Researcher: A lone tryptophan sits in the helical site on our target, LYR motif-containing protein 9 from Echeneis naucrates. The binder is a nanobody, numbered sequentially along its chain.

Target: MSPLAGAQLIHTPVQLYRYLLRCCKLLPTPAMQHHYRHAIRQGYRSHSDEDDPERIQMIIQRAITDADWILDKVRMTSI

Starting nanobody: QVQLVESGGGLVQAGGSLRLSCAASGFDISLYRVYWYRQAPGKEREWVAAILSFLSVTEYADSVKGRFTISRDNAKNTVYLQMNSLKPEDTAVYYCYVDSDRGYWGQGTQVTVSA

Computed backbone of the complex, before any changes:
């Protein structure tokens, strides 16, 4: 299950960044939100030199599924 | 052709350490979520650890937190599982799994921890 409406409308790195930050706000504690916000920034730094459109789309889709996985895991374990 | 090959298993005494490797060929492992699972005789396969693709975040089952560390070396296209403070209950066949369209499993590597 996608964590937020509009996940299938994400096609650019900027749209992905905004989506991931919205997903962070769903995390139950400020410490988790801070931790995963940092992880998002590191993900962008590590892919900053990616210029192949096909690879960029694969990275976007994998980032969306990463966010889904984290939110599902957190919901299963509660706060 | 896609291939995952686990290695590094063996026999070790309780309290010891092992490092498992999952070497990928035919695809870029850094683009995928990678899991370690294990299966003890007569038990169901259980999740142990995951490393996420974009977020570079690691997650662990409660039973291994603080003892096991998953990591990735993109230059070698390989994911590792460092296992410290091993216990007899860690004895199992360890598998890596890549979460792709079809899902790919490695062949497994045996870890045996003796008292």
């Amino acid at each position: 299950m996608s964590p937020l409406a509009g996940a299938q409308l994400i096609h650019t790195p900027v749209q992905l960044y905004r989506y991931l930050l919205r997903c962070c706000k769903l995390l139950p504690t400020p410490a988790m939100q801070h931790h995963y916000r940092h992880a998002i920034r590191q993900g962008y730094r590590s892919h900053s030199d990616e210029d192949d459109p096909e690879r960029i789309q694969m990275i976007i889709q994998r980032a969306i599924t990463d966010a889904d996985w984290i939110l599902d895991k957190v919901r299963m374990t509660s706060i | 052709q896609v291939q995952l090959v686990e290695s590094g298993g063996g026999l070790v005494q309780a309290g010891g350490s092992l490092r498992l490797s999952c070497a990928a060929s035919g695809f870029d492992i850094s683009l995928y979520r990678v899991y370690w699972y294990r299966q003890a005789p007569g038990k169901e396969r259980e999740w142990v650890a995951a490393i996420l693709s974009f977020l570079s975040v690691t997650e662990y089952a409660d039973s291994v937190k603080g003892r096991f560390t998953i990591s990735r070396d993109n230059a070698k296209n390989t994911v590792y599982l460092q296992m410290n403070s091993l216990k007899p209950e860690d004895t199992a066949v360890y598998y890596c799994y890549v979460d792709s369209d079809r899902g790919y499993w490695g062949q497994g590597t045996q870890v045996t921890v003796s008292a």

Modeller: That tryptophan is the target's W69. All structures and binding changes here are computed, with no measurement to confirm them. Swaps are always in the binder, and each mutant is built on and compared with the current lead, initially the starting nanobody.

Researcher: Binder E59, in CDR2, hydrogen-bonds to target Y36, lies against W69 and forms a salt bridge with K73. What's the outcome of E59W?

Modeller: No meaningful shift is predicted, so we keep E59. Tryptophan covers target W69, I70 and V74, perhaps just offsetting the lost polar contacts, including binder D28's salt bridge to target R55.

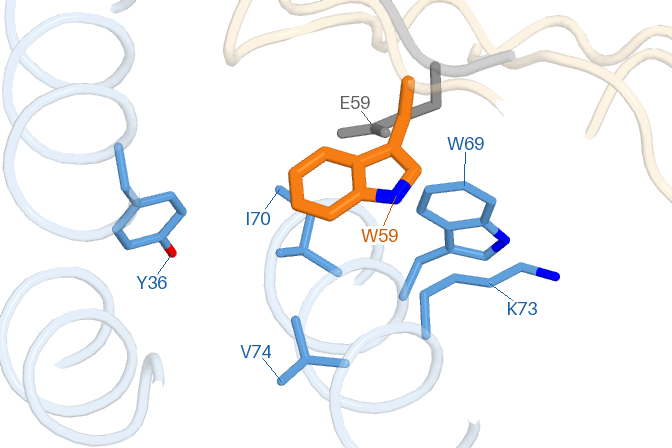
E59W near target Y36, W69 and K73, with the old side chain gray, the new one orange and target residues blue. These views use one predicted model apiece and draw its polar contacts as dashes; some don't hold up in repeat predictions, and the text doesn't count them.

Researcher: Binder R33, in CDR1, pairs with target D66, rests on W69 and hydrogen-bonds to T65's backbone. CDR2's F54 nestles among target L20, G43, Y44, H47, I59 and A63. How's binding affected by R33F with F54L?

Modeller: Negatively, in the prediction. No reliable pose emerges. Losing the charge pair or underfilling the pocket could each be responsible.

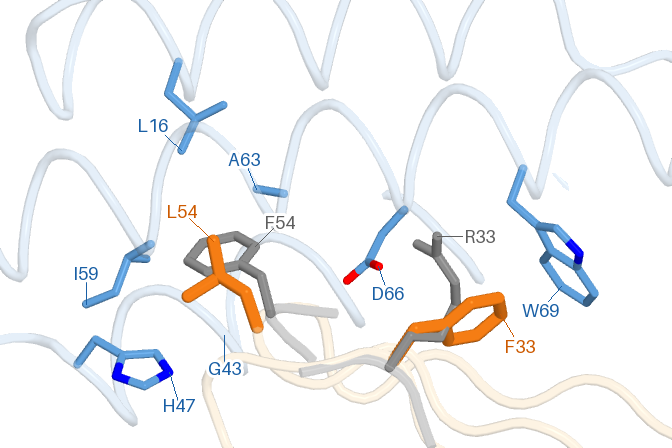
R33F and F54L near target H47, I59, D66 and W69.

Researcher: Binder V57, in CDR2, touches target Y36. Does V57R damage the interface?

Modeller: Yes, predicted binding suffers. The model can't place this mutant with confidence, but a long, charged side chain may be unwelcome on that largely nonpolar patch.

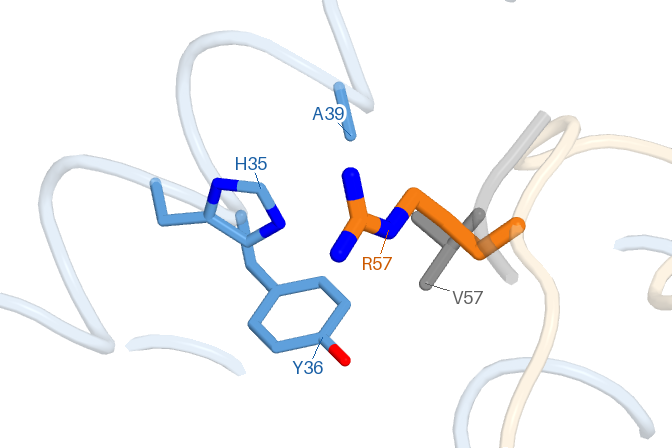
V57R near target H35, Y36 and A39.

Researcher: Binder Y32, in CDR1, leans on target R62, and V57 still meets Y36. Can I order Y32W with V57L without losing binding?

Modeller: Yes, binding is expected to improve, and this becomes the current lead. W32 stays against R62, while L57 reaches target H35 and A39. A broader ring or a longer aliphatic chain might help, and I can't separate them.

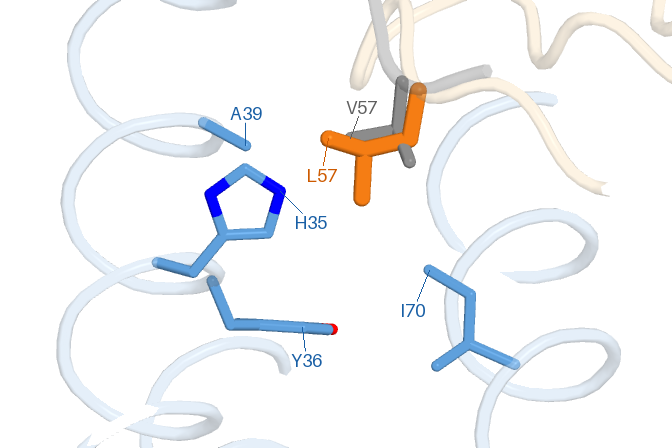
V57L near target H35, Y36, A39 and I70.

Researcher: In CDR1, binder L31 now only grazes target R55, M58, I59 and R62, and Y35 rests on W69. Will the target be bound less tightly after L31I with Y35F?

Modeller: Yes, less tightly, as modelled. I31 meets M58 and F35 stays on W69, but binder R33 loses W69 and its bond to T65's backbone. Either swap might unsettle that neighbour.

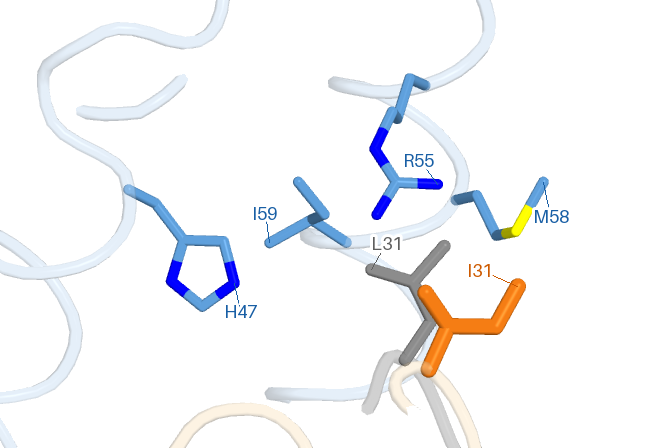
L31I near target R55, M58 and I59.

Researcher: Binder L55, in CDR2, contacts target Y36, A39 and I40, and its backbone bonds to D66. Y35 lies on W69. Would you expect Y35A with L55K to loosen the hold?

Modeller: Yes, the predicted hold loosens greatly, and the pose is uncertain. Alanine removes a ring beside W69 and lysine brings charge to a greasy patch, both plausible costs.

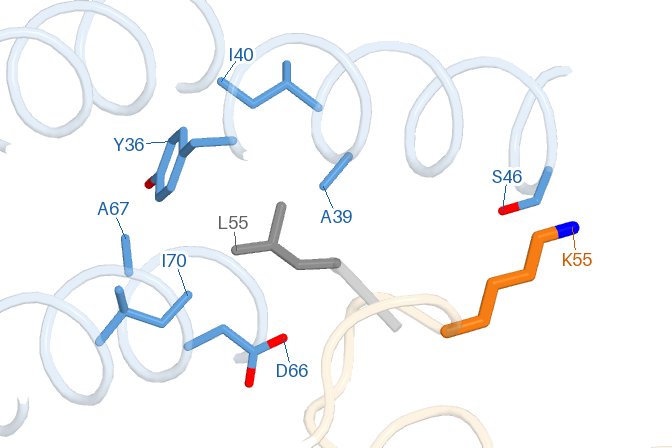
L55K, laid onto the current lead's pose, near target Y36, A39 and I40.

Researcher: Binder R33 contacts target T65, D66 and W69, and CDR2's L52 sits against D66, W69 and I70. What's the outcome of R33S with L52R?

Modeller: A large predicted reduction, with no dependable pose. Serine can't supply the salt bridge, and arginine may be too bulky at 52 to replace it.

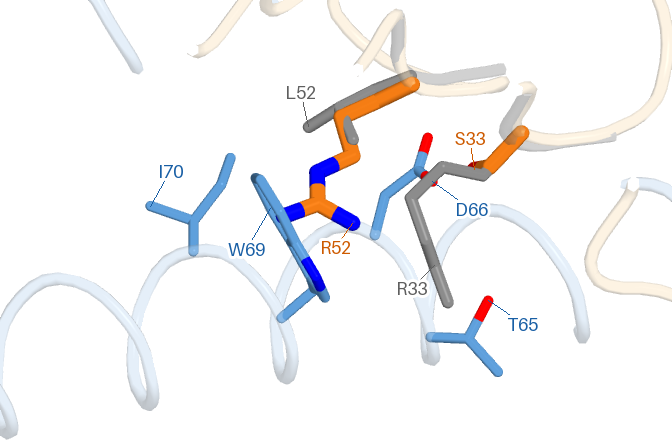
R33S and L52R, laid onto the current lead's pose, near target D66, W69 and I70.

Researcher: Binder D99, in CDR3, just brushes target R62. How's binding affected by D99E?

Modeller: It isn't, really, in the prediction, so D99 stays. The longer acid still only skims R62, apparently without forming a useful charge pair.

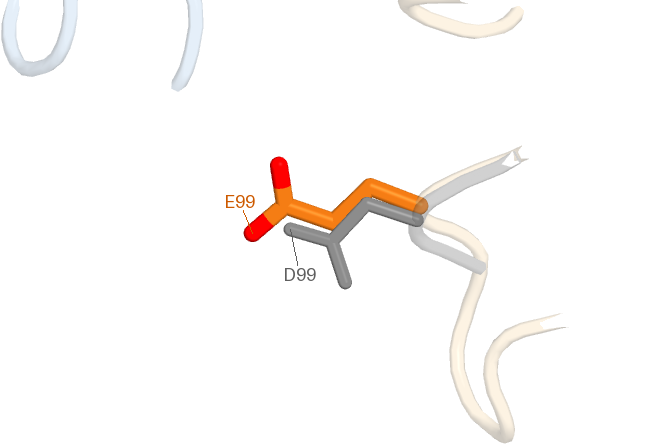
D99E, with no target residue close enough to draw.

Researcher: Back to binder L52, against target D66, W69 and I70. Does L52T damage the interface?

Modeller: No, it's predicted to benefit binding, and joins the current lead. Threonine keeps those partners, while binder L55 reaches target L20, and binder L57 and E59 reach I70. A smaller residue may let the loop settle closer, outweighing the lost backbone hydrogen bonds to target T65 and D66.

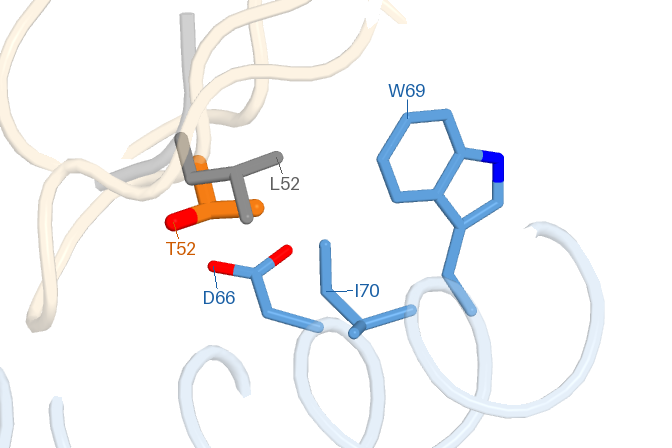
L52T near target D66, W69 and I70.

Researcher: Binder W32 lies on target R62, and T52 on D66, W69 and I70. Can I safely order W32Y with T52G?

Modeller: No, predicted binding drops sharply. Y32 keeps R62, but G52 hardly reaches D66 or W69, and binder Y35 loses W69. Those backbone bonds return without rescuing it. Glycine probably leaves a gap, though the reversal at 32 may contribute.

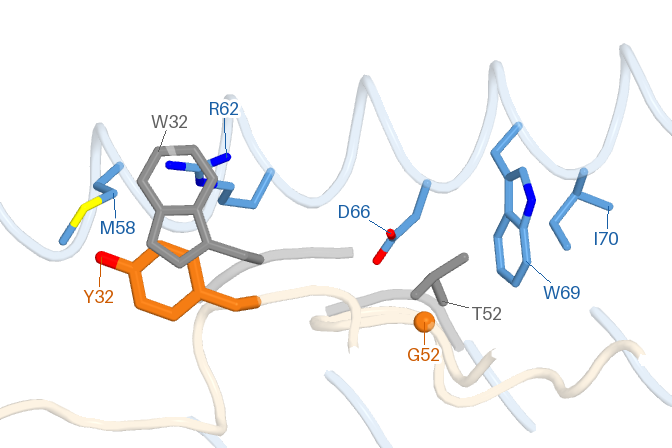
T52G and W32Y near target R62, D66, W69 and I70.

Researcher: Binder R102, in CDR3, has no lasting target contact. Will the target be bound less tightly after R102D?

Modeller: No, about equally tightly by prediction, so we keep R102. Aspartate finds no steady partner either, presumably why reversing the charge matters so little.

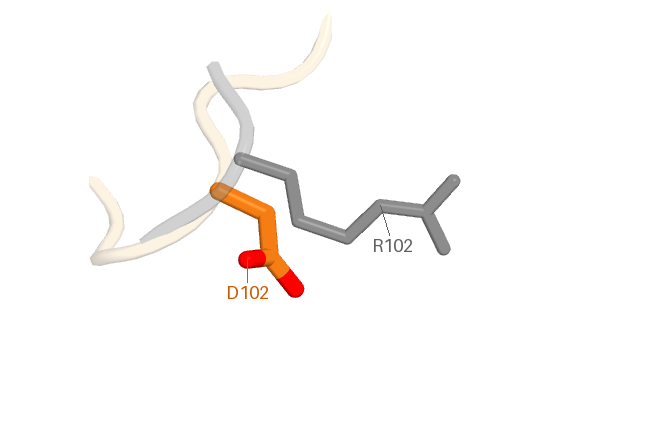
R102D, with no target residue close enough to draw.

Researcher: Binder R33 holds target D66 and W69, and F54 fills the pocket by H47 and I59. Would R33W with F54V loosen the hold?

Modeller: Yes, the modelled hold loosens greatly, and no convincing pose appears. Tryptophan can't form the salt bridge and valine is probably too short for the pocket. Either could explain it.

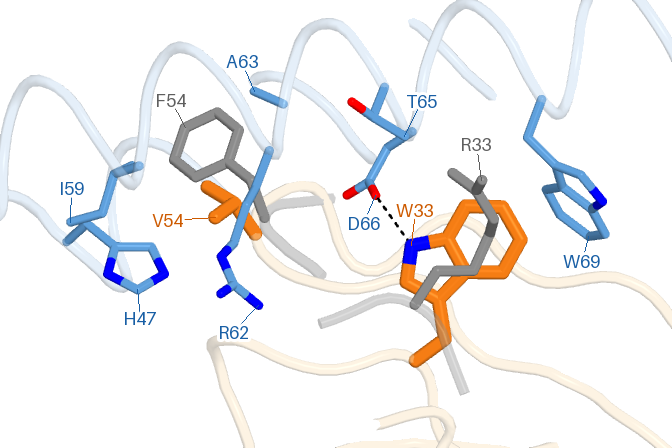
F54V and R33W near target H47, I59, D66 and W69.

Researcher: In CDR1, binder D28 pairs with target R55, and R33 with D66 beside W69. What's the outcome of D28Q with R33F?

Modeller: A steep predicted reduction, with the placement unresolved. Both swaps neutralize a salt-bridge partner. F54 is intact, which suggests its pocket alone can't secure the binder.

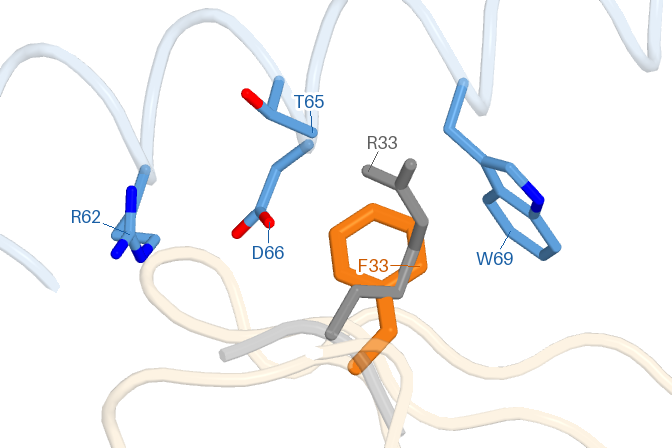
R33F near target R62, T65, D66 and W69.

Researcher: Binder E59 now lies against target W69, I70 and K73, without its salt bridge. How's binding affected by E59F?

Modeller: Positively, the model says, so F59 enters the current lead. It keeps those partners, while binder L57 trades target I70 for H35. A ring probably suits this surface better than an unpaired acid. Tryptophan's earlier tie may reflect its bulk, or the salt bridge it displaced.

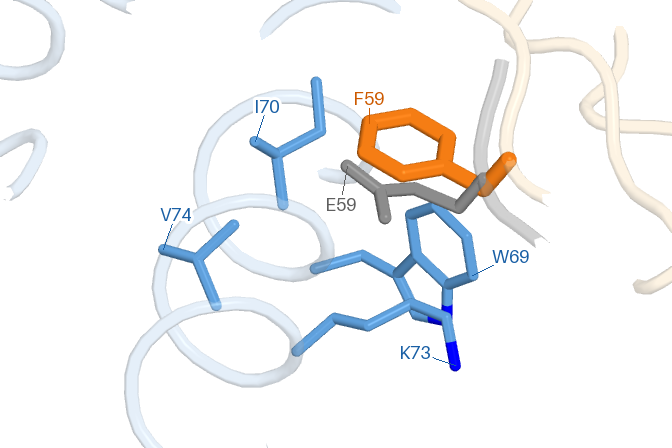
E59F near target W69, I70 and K73.

Researcher: Binder F54 occupies its pocket, and F59 covers target W69, I70 and K73. Does F54V with F59E damage the interface?

Modeller: Yes, predicted binding suffers badly. V54 gains a backbone bond to target D66 but keeps only I59 from the pocket. E59 misses K73, and binder L57 loses H35. Undoing F59 likely costs something, and the emptied pocket probably adds to it.

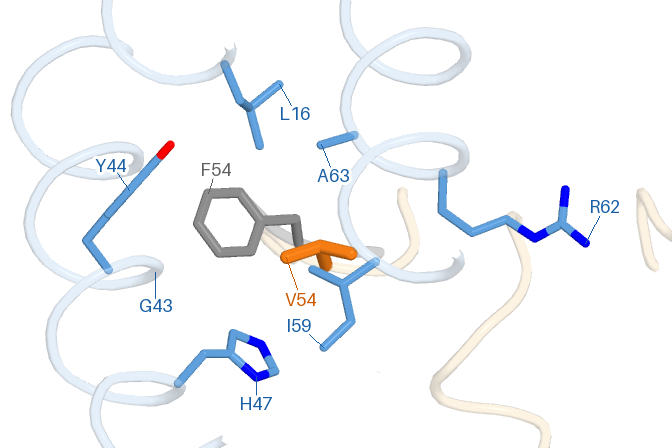
F54V near target G43, Y44, H47, I59 and A63.

Researcher: Binder L31 touches target M58 and I59, and F54 reaches in to L20 and Y44. Can I order L31P with F54I without worry?

Modeller: No, expect a large drop in binding. P31 shifts to target R62. I54 meets I59, R62 and A63 and bonds to D66 through its backbone, but misses L20, G43, Y44 and H47. Binder L55 also loses L20. Isoleucine seems unable to match the ring's reach, though proline may distort CDR1 too.

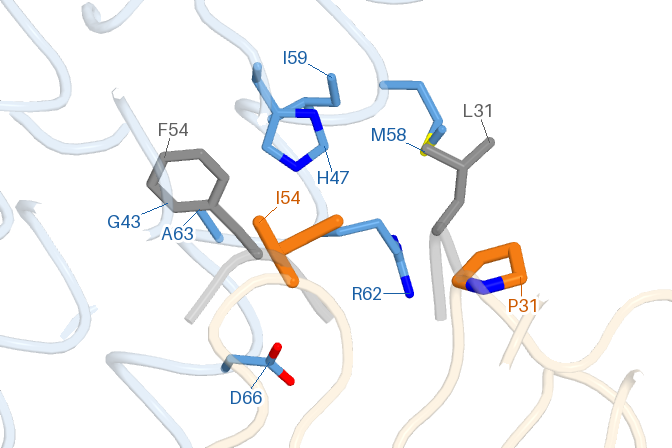
F54I and L31P near target H47, M58, I59 and R62.

Researcher: Binder T52 contacts target D66, W69 and I70, and F59 contacts W69, I70 and K73. Will the target be bound less tightly after T52V with F59Y?

Modeller: No, more tightly by prediction, making this the current lead. V52 keeps the same partners, and Y59 keeps W69 and I70. Valine offers threonine's shape with more nonpolar surface, which may help, but the contacts don't explain the gain or credit either swap.

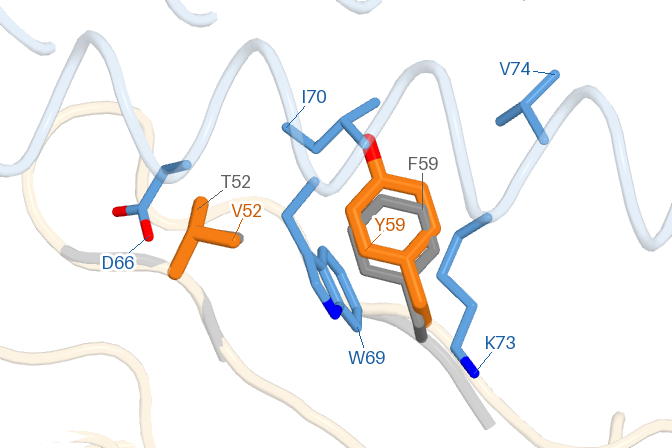
T52V and F59Y near target D66, W69, I70 and K73.

Researcher: Binder Y59 rests on target W69 and I70. Would you expect Y59R to loosen the hold?

Modeller: Yes, it's predicted to loosen considerably. Arginine keeps only W69, although binder L57 picks up I70. Losing the ring and putting positive charge near target K73 probably both hurt.

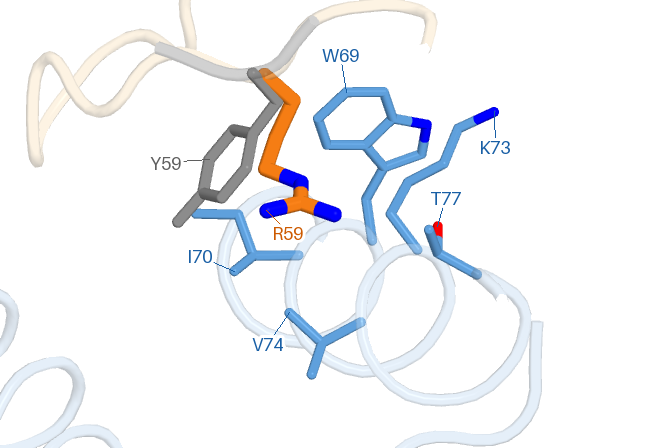
Y59R near target W69, I70 and K73.

Researcher: Binder R33 engages target D66 and W69, and L57 covers H35, Y36 and A39. What's the outcome of R33S with L57G?

Modeller: A major predicted reduction, without a trustworthy pose. The mutant strips away a charged group and a nonpolar side chain together, so their shares are unknown.

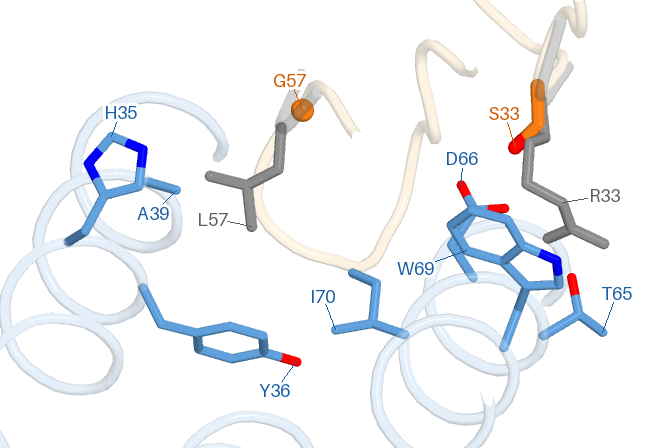
R33S and L57G, laid onto the current lead's pose, near target H35, Y36, D66 and W69.

Researcher: Which design comes out best?

Modeller: The one carrying Y32W, L52V, V57L and E59Y. It's predicted to bind far better than the start, with a confidently modelled interface.

Final nanobody: QVQLVESGGGLVQAGGSLRLSCAASGFDISLWRVYWYRQAPGKEREWVAAIVSFLSLTYYADSVKGRFTISRDNAKNTVYLQMNSLKPEDTAVYYCYVDSDRGYWGQGTQVTVSA

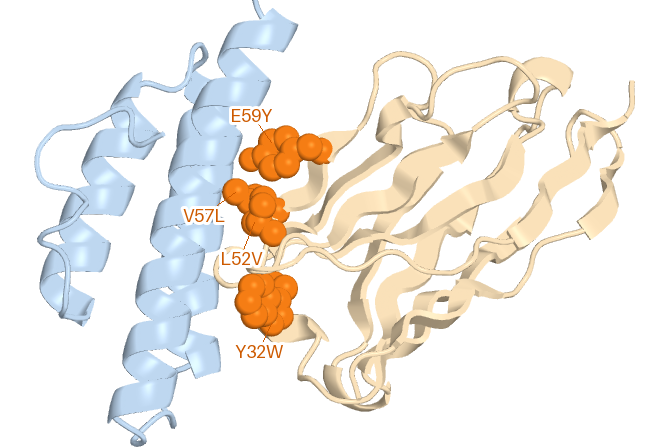
The final complex, target pale blue and binder pale orange, with side chains that differ from the start as orange spheres.

Researcher: So what does this target want from a binder?

Modeller: The predictions favor nonpolar coverage, mostly from CDR2. That means phenylalanine at binder 54 for the pocket by target Y44 and H47, leucines at 55 and 57 around target Y36 and A39, and compact, branched valine or threonine at 52. Phenylalanine or tyrosine at 59 covers target W69 and I70.

On the binder's CDR1 side, they favor keeping R33 against target D66, D28 against R55, Y35 beside W69, L31 by I59 and W32 on R62. Binder S53 hydrogen-bonds to D66 but is never varied, and the CDR3 swaps make little difference.

They argue against arginine at 57 or 59. Replacing R33 or F54, lysine at 55, arginine at 52 and glycine at 52 or 57 also look risky, though that evidence comes only from paired swaps.